# Fitting an antibody to the helices of YfiO

A tyrosine stood out on one helix of the target, an aromatic ring among aliphatic and charged side chains. It belonged to YfiO, a subunit of the outer membrane protein assembly complex of Enterobacterales, and the sequence used here may cover just one domain.

Target: MPQSVLFFLKNRLAKYELSVAKFYTKRGAYVAVINRVEQMMRDYPDTEATREALVYMENAYKKLGLTQEADKVASLIAANPA

Starting antibody Fv: VH: QVQLQESGAEVMKPGASVKISCKATGYTFLLFPIEWMKQRPGGGLEYIGEIQPAKGSTYYNEKFKGKATFTADTSSNTAYMQLSSLTSEDSAVYYCARDLFGLEYWGQGTTLTVSS VL: DIELTQSPATLSVTPGDSVSLSCRASQSIEAYLHWYQQKSHEPPRLLIKYAIIRQSGIPSRFSGSGSGTDFTLSINSVETEDFGMYFCGQSKSKTKTFGGGTKLEIK

A model of the two together, with the target as the first chain:
Amino acid sequence: MPQSVLFFLKNRLAKYELSVAKFYTKRGAYVAVINRVEQMMRDYPDTEATREALVYMENAYKKLGLTQEADKVASLIAANPA
Amino acid sequence: QVQLQESGAEVMKPGASVKISCKATGYTFLLFPIEWMKQRPGGGLEYIGEIQPAKGSTYYNEKFKGKATFTADTSSNTAYMQLSSLTSEDSAVYYCARDLFGLEYWGQGTTLTVSS
Amino acid sequence: DIELTQSPATLSVTPGDSVSLSCRASQSIEAYLHWYQQKSHEPPRLLIKYAIIRQSGIPSRFSGSGSGTDFTLSINSVETEDFGMYFCGQSKSKTKTFGGGTKLEIK
């Protein structure tokens, strides 16, 4: 399979996963947000959707009162600018 | 698939030094601290400390200051732990692990035996 | 250092039983408590992080609860692959510490 087709498919799958993380955020299901974004980091680490998903992960950690982990995610966001 | 591959088992004499390696593969997106743990036979886990590979900054459990020294080679994604002035109390399995969202990936362990 | 005390030291159960493992901290660690499983000759495997968050790939029969100083790992309907050692660990302090472990064994 050409690398350009593989890159396109990965980006589409990552965008789908981002939409799921957004859905869970709206429902206040913050553990589900974290789990979904962790999956994206494993399966689609070099996509724009995964970079955007980190913002939702940071928020989820804040909402759960896990401020040390939210700060770690904030550092990752800063290290991987758009 | 994140993988941490440690160097092989070591048999050492008292007073020697040993250097254990931990090669990380499967990630290029994120920077992770590498943590080191000790587990004696029948005993629990002890935290030795960590290294932040990008900065080279380290933290050591007070119990292991002077015993353990961490380094990292970012070009090869390999962390190292040197143990000095070995005694029989240093005989254990040593683990490296990656920490960002907990200690989610562990090396296979390096068994160190220190005997005369 | 923050001391973690696990109880009981050993649990002997039959597959299908439900069990609870306790971990108590010497001072508040808020939610910074993690649960690990370790089978013979293997590295620990992360099960639950931050007291309640199940790690990806961990079966739903595992769950965590508690905050502050008193934490519980629950296993609903123990399966044969669940036998082994269980450790708690805390990351509230810079010097991480672990409990002494609970051995889950077949009755």
């Amino acid at each position: 399979m050409p690398q350009s087709v593989l890159f396109f498919l990965k980006n589409r799958l990552a965008k789908y996963e981002l939409s799921v993380a957004k859905f869970y955020t709206k429902r206040g299901a913050y553990v589900a947000v974290i789990n979904r974004v962790e999956q994206m980091m494993r399966d689609y680490p070099d996509t724009e959707a995964t970079r955007e998903a980190l913002v939702y992960m940071e928020n989820a950690y804040k909402k759960l009162g896990l401020t040390q982990e939210a700060d770690k995610v904030a550092s990752l966001i800063a290290a991987n600018p758009a | 698939q994140v993988q941490l591959q440690e160097s092989g088992a070591e048999v050492m004499k008292p007073g020697a030094s040993v250097k254990i390696s931990c090669k990380a593969t499967g990630y290029t997106f994120l920077l992770f601290p590498i943590e080191w743990m000790k587990q004696r036979p029948g005993g629990g886990l002890e935290y030795i400390g960590e290294i932040q590979p990008a900065k080279g900054s380290t933290y050591y459990n007070e119990k292991f200051k002077g015993k353990a020294t961490f380094t990292a080679d970012t070009s090869s994604n390999t962390a190292y732990m040197q143990l000095s002035s070995l005694t029989s109390e240093d005989s254990a399995v040593y683990y490296c692990a990656r920490d960002l969202f907990g200690l989610e990936y562990w090396g296979q362990g390096t068994t160190l035996t220190v005997s005369s | 250092d923050i001391e973690l005390t696990q109880s009981p030291a050993t649990l002997s159960v039959t597959p299908g039983d439900s069990v609870s493992l306790s971990c108590r901290a010497s001072q508040s660690i808020e939610a910074y408590l993690h649960w690990y499983q370790q089978k013979s000759h293997e590295p620990p495997r992360l099960l639950i992080k931050y007291a309640i968050i199940r790690q990806s790939g961990i079966p739903s029969r595992f769950s965590g609860s508690g905050s502050g100083t008193d934490f519980t790992l629950s296993i609903n309907s123990v399966e044969t692959e669940d036998f082994g050692m269980y450790f708690c660990g805390q990351s509230k302090s810079k010097t991480k510490t672990f409990g002494g472990g609970t051995k889950l064994e077949i009755k």

Every structure below was modelled, and every effect on binding was a computed estimate with no experiment behind it. A script chose the swaps, and each mutant was compared with the reference, the best design up to that point. Numbering runs sequentially along each chain, and antibody residues are marked heavy-chain or light-chain.

## The heavy-chain loops

Heavy-chain F101→M, in CDR-H3, was predicted to bind worse than the starting design. A flexible thioether replaced an aromatic ring, but neither antibody could be placed reliably on the target, so no contacts could explain the difference.

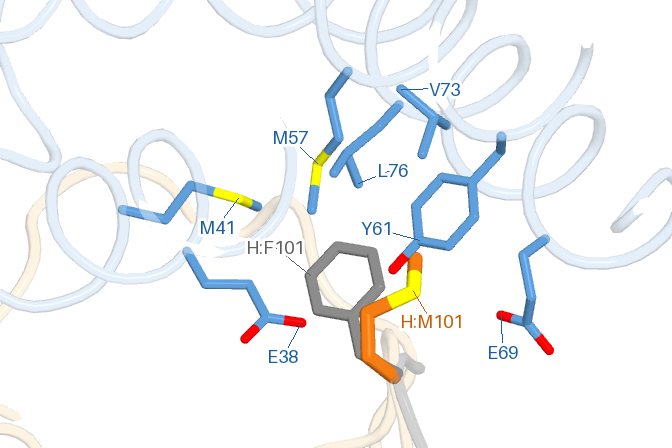
Heavy-chain F101→M, with the old side chain in gray, the new one in orange and target residues including M57, Y61 and E69 in blue. These views use one predicted model apiece and draw its polar contacts as dashes; only those that persist from model to model count as bonds in the text.

With heavy-chain L30→F, in CDR-H1, computed binding stayed about the same. The antibody's placement was as uncertain with phenylalanine as with leucine, and the starting design remained the reference.

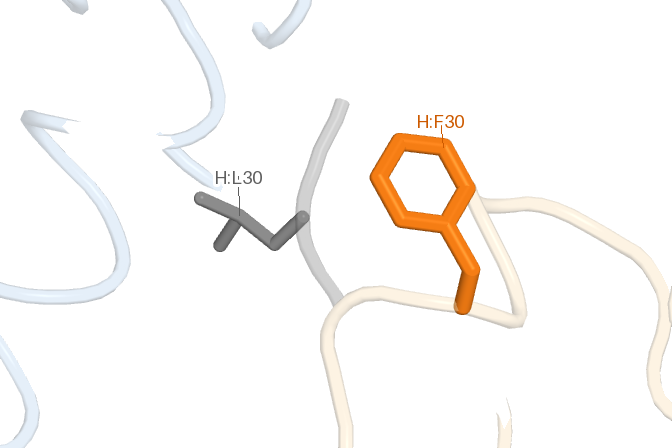
Heavy-chain L30→F, with the old antibody laid onto the new pose and no target residue near enough to draw.

## The light chain at target L66 and V31

Light-chain A31→L, in CDR-L1, was predicted to be helpful. The previously unplaced antibody took up a defined position, with the new leucine against L66 in a target loop. Leucine reaches farther than alanine's methyl group, and covering a hydrophobic neighbour plausibly gave the antibody a foothold. This mutant became the reference.

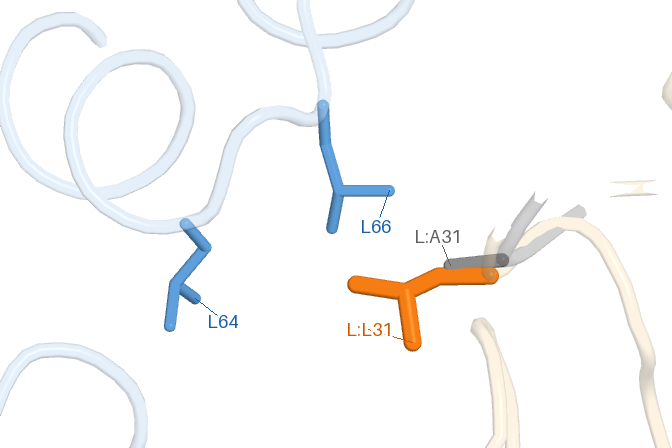
Light-chain A31→L beside target L64 and L66.

Light-chain I53→W, in CDR-L2, sent computed binding sharply down. Isoleucine had rested against target V31, whereas the tryptophan mutant had no dependable binding mode. The broad indole may have been too large for the space beside that helix.

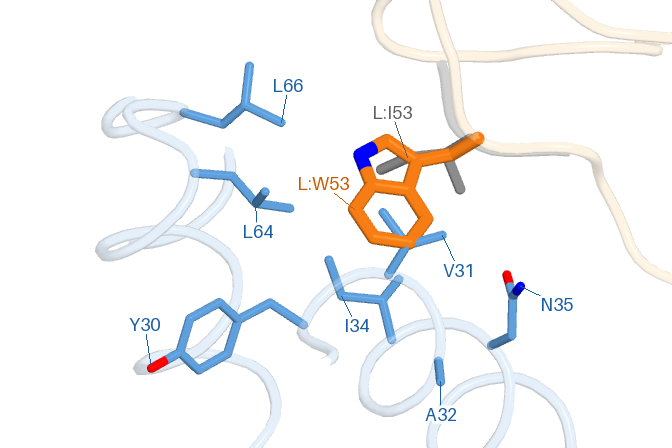
Light-chain I53→W laid onto the reference pose, near target V31, I34 and N35.

## Around target Y61, E38 and Q68

Heavy-chain F101→E was expected to reduce affinity greatly. In the reference, the phenylalanine lay against target M57, Y61, E69 and V73; with glutamate, the complex became uncertain. A carboxylate is costly to bury among nonpolar groups, and target E69 would probably have repelled it too.

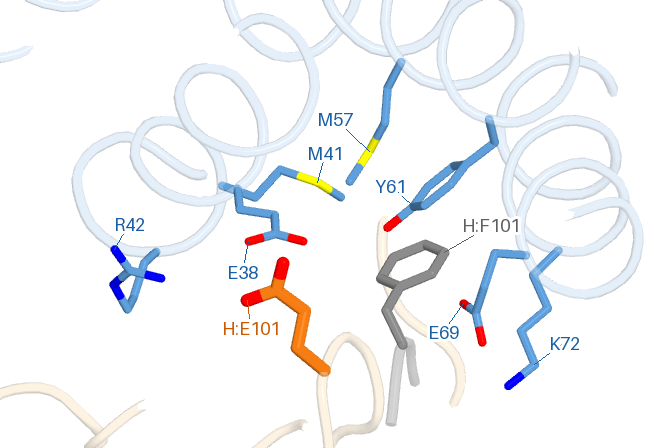
Heavy-chain F101→E among target M57, Y61, E69 and K72.

After the framework swap light-chain K49→H, the modelled interface deteriorated badly. Lysine had formed a salt bridge with target E38, and histidine left the antibody without a convincing placement. Shorter and mostly uncharged at neutral pH, histidine probably lacked both the reach and the charge for that pairing.

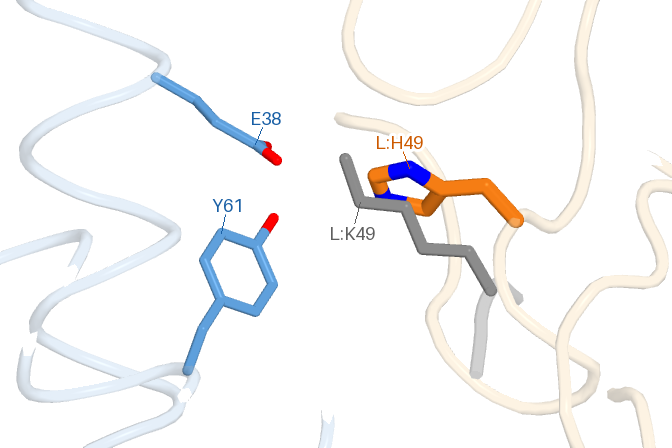
Light-chain K49→H with target E38 and Y61.

Light-chain Q55→D in CDR-L2 and light-chain S91→H in CDR-L3 were together predicted to be harmful. The glutamine had had no consistent partner, and the serine had only grazed target Q68. The double mutant could not be positioned reliably, so neither the added charge nor the added bulk could be singled out. Neither swap was kept.

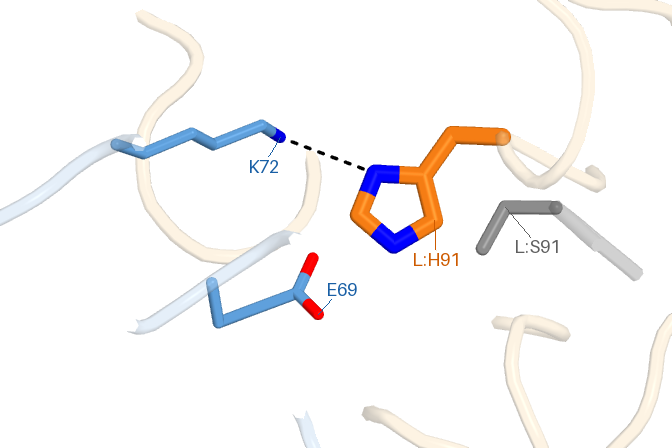
Light-chain S91→H with target E69 and K72.

## Along CDR-L1 and CDR-L2

Computed binding went down with light-chain I53→L. Isoleucine's packing against target V31 gave way to an ill-defined complex. Leucine has the same size but branches one carbon farther from the backbone, so this result, alongside the tryptophan one, suggested that shape mattered here as well as bulk.

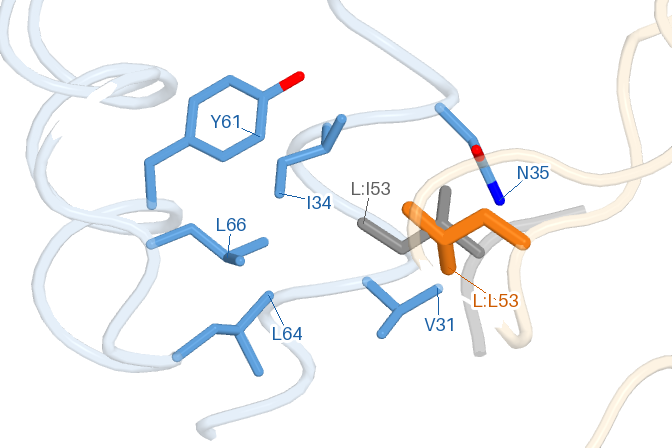
Light-chain I53→L near target V31, I34 and N35.

Light-chain L31→G was predicted to bind worse. Glycine removed the side chain that had met target L66, and the antibody's position became uncertain, as it had been with alanine. Both small residues probably fell short of the target loop.

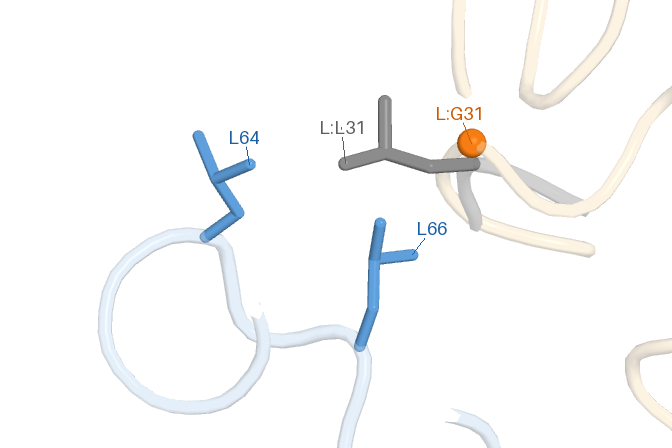
Light-chain L31→G beside target L64 and L66.

Light-chain S56→H, in CDR-L2, was expected to enhance affinity. Serine had hydrogen-bonded to target R42; histidine preserved a hydrogen bond and also packed against that arginine. An imidazole offers polar atoms and a flat face together, which likely added contact surface without sacrificing the polar interaction. This mutant became the reference.

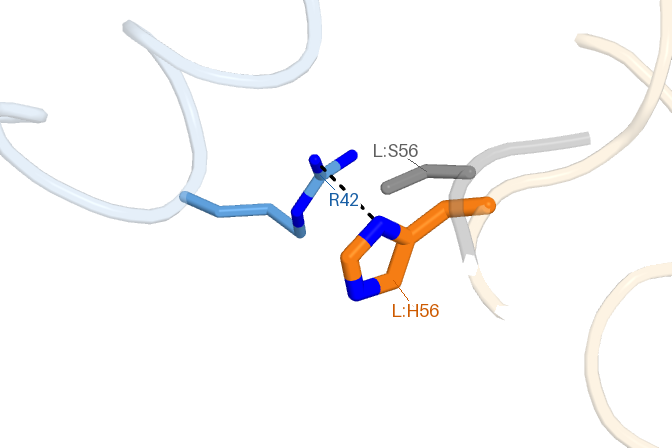
Light-chain S56→H with target R42.

Light-chain I53→W, tried on this updated reference, was predicted to be very harmful. Once more, isoleucine's contact with target V31 was replaced by no trustworthy arrangement at all. The histidine elsewhere in the loop evidently did not offset the cost of tryptophan.

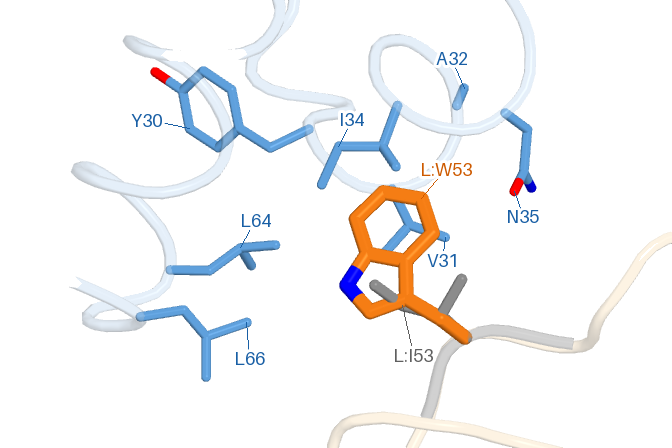
Light-chain I53→W overlaid on the reference pose, with target Y30, V31, I34 and N35.

With light-chain L31→T, the modelled interface deteriorated. Threonine only brushed target L66, where leucine had packed, and neighbouring light-chain Y32 lost its hydrogen bond to the backbone of target T67. Like alanine and glycine, threonine seemed to offer too little nonpolar reach, and leucine stayed.

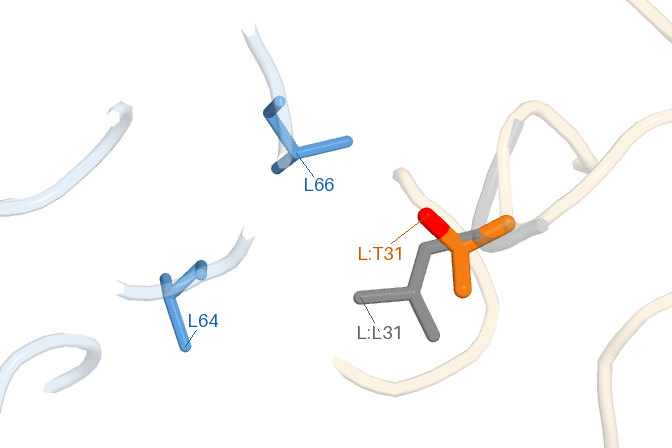
Light-chain L31→T next to target L64 and L66.

Computed binding went up with light-chain Y32→R, in CDR-L1. Tyrosine had lain against target L66 and Q68 and hydrogen-bonded to the backbone of T67 and Q68. Arginine retained the L66 packing and formed a salt bridge with target E69. Its hydrocarbon stem and charged tip plausibly suited a spot where a leucine sat near an acid.

The effects spread beyond the swap. Light-chain L31 lost its packing with target L66, heavy-chain L31 came against target L76, and heavy-chain E104 ended up near the like-charged target E38. The gain may therefore have reflected a wider adjustment of the interface. The arginine was carried forward.

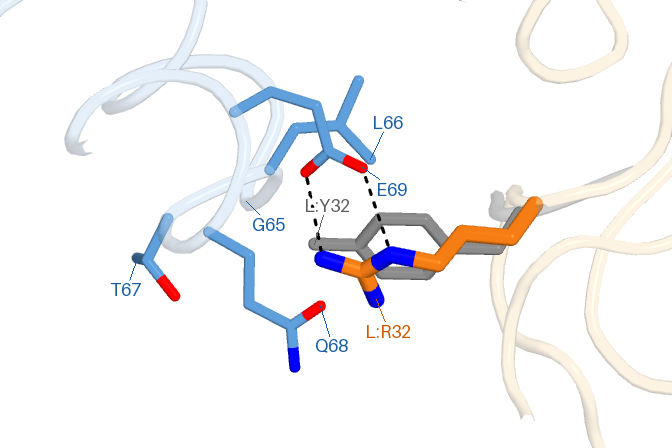
Light-chain Y32→R alongside target L66, T67, Q68 and E69.

## CDR-H3 between target E38 and K72

Heavy-chain F101→I was predicted to bind better. Phenylalanine had touched target M57, Y61, E69, K72, V73 and L76, while isoleucine kept only Y61, E69 and K72. Light-chain Y50 gained packing against target Y61, although the backbone of heavy-chain L100 lost its hydrogen bond to target K72.

A compact nonpolar residue may have let the surrounding loops settle more comfortably. That reading also fitted the earlier results with long, flexible methionine and charged glutamate, though those were tried on different references. The isoleucine mutant became the reference.

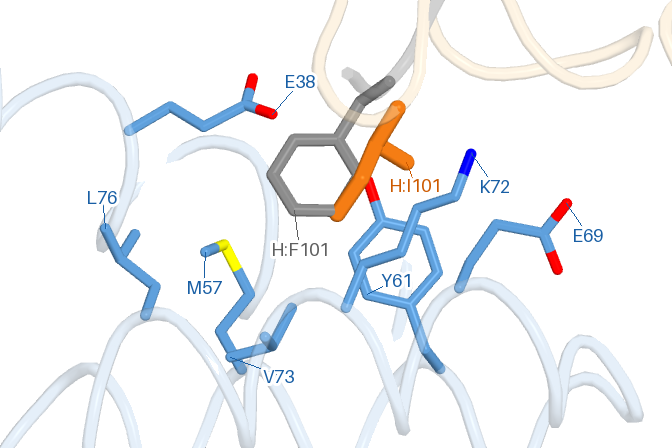
Heavy-chain F101→I among target M57, Y61, E69, K72, V73 and L76.

Heavy-chain L103→M was expected to reduce affinity severely. Leucine had made no lasting contact, whereas methionine reached target E38. Heavy-chain D99 gained a salt bridge with target K72, and heavy-chain I101 met target V73. Meanwhile, packing was lost between heavy-chain L100 and target K72, and between light-chain Y50 and target Y61.

These mixed changes did not explain so large a drop. The leucine, which was retained, may have supported the loop's shape from within the antibody.

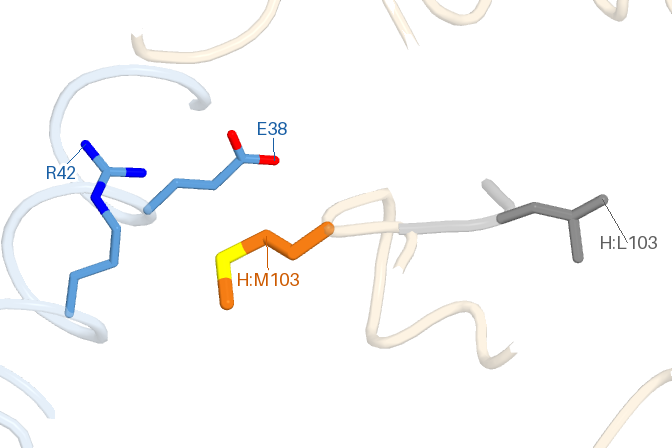
Heavy-chain L103→M near target E38 and R42, with the old antibody laid onto the new pose.

With heavy-chain I101→P and heavy-chain E104→D together, the modelled interface improved. Proline kept isoleucine's contacts with target Y61, E69 and K72. The glutamate had sat close to target E38, while the shorter aspartate had no persistent target contact. Elsewhere, heavy-chain F32 met target L76, heavy-chain D99 formed a salt bridge with target K72, and heavy-chain L100 shifted its packing from target K72 to E38.

Proline may have stiffened the loop, and aspartate may have eased repulsion between acids. Neither was tried alone, so the credit could not be divided. Both were kept.

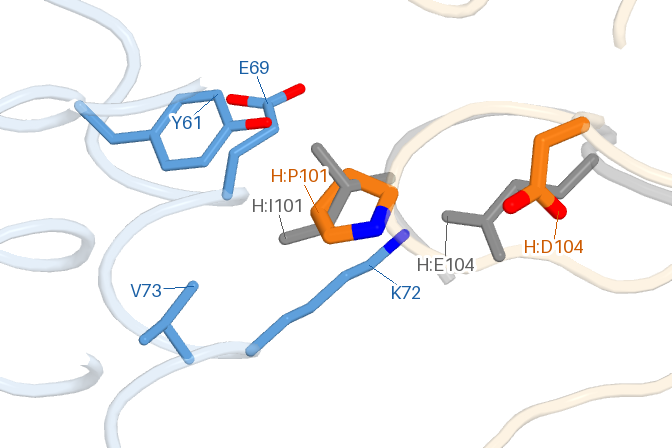
Heavy-chain I101→P and E104→D with target Y61, E69, K72 and V73.

## The whole interface

That double mutant was the best design overall, with a confidently modelled interface, and it was predicted to bind far better than the start. It carried light-chain A31→L, Y32→R and S56→H, plus heavy-chain F101→P (by way of isoleucine) and E104→D.

Final design: VH: QVQLQESGAEVMKPGASVKISCKATGYTFLLFPIEWMKQRPGGGLEYIGEIQPAKGSTYYNEKFKGKATFTADTSSNTAYMQLSSLTSEDSAVYYCARDLPGLDYWGQGTTLTVSS VL: DIELTQSPATLSVTPGDSVSLSCRASQSIELRLHWYQQKSHEPPRLLIKYAIIRQHGIPSRFSGSGSGTDFTLSINSVETEDFGMYFCGQSKSKTKTFGGGTKLEIK

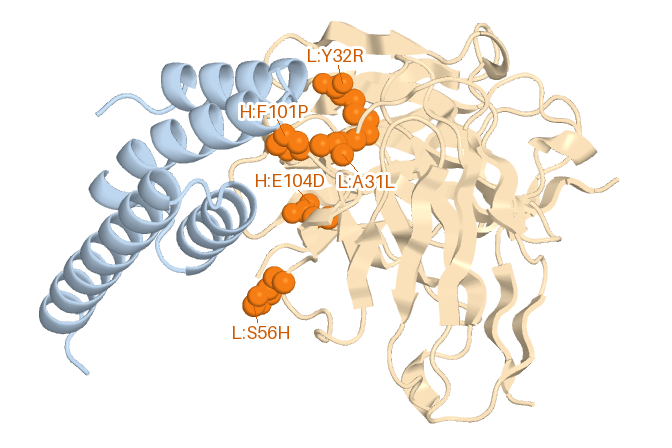
The whole final complex, with the target in pale blue, the antibody in pale orange and side chains that differ from the start as orange spheres.

Against target Y61, E69 and K72, the predictions favored a compact nonpolar residue at heavy-chain 101: isoleucine, or proline when paired with heavy-chain D104. Around it they favored hydrophobic packing, with light-chain I52 and I53 on target V31 and heavy-chain L31 and F32 on target L76, though of these only light-chain I53 was varied. Leucine was the preferred residue at light-chain 31, even though its packing with target L66 did not last.

The target's charged residues were best met by side chains that could reach them. Light-chain K49 paired with target E38, heavy-chain D99 with target K72, and light-chain R32 with target E69. Light-chain Y50 hydrogen-bonded to that same glutamate and joined the arginine in covering target L66, while light-chain H56 gave target R42 both a hydrogen bond and a ring to lean on.

The predictions disfavored glutamate or methionine at heavy-chain 101, tryptophan or leucine at light-chain 53, small residues at light-chain 31 and histidine at light-chain 49. They also favored keeping heavy-chain L103 over a methionine that touched the target, since an added contact did not always mean better computed binding.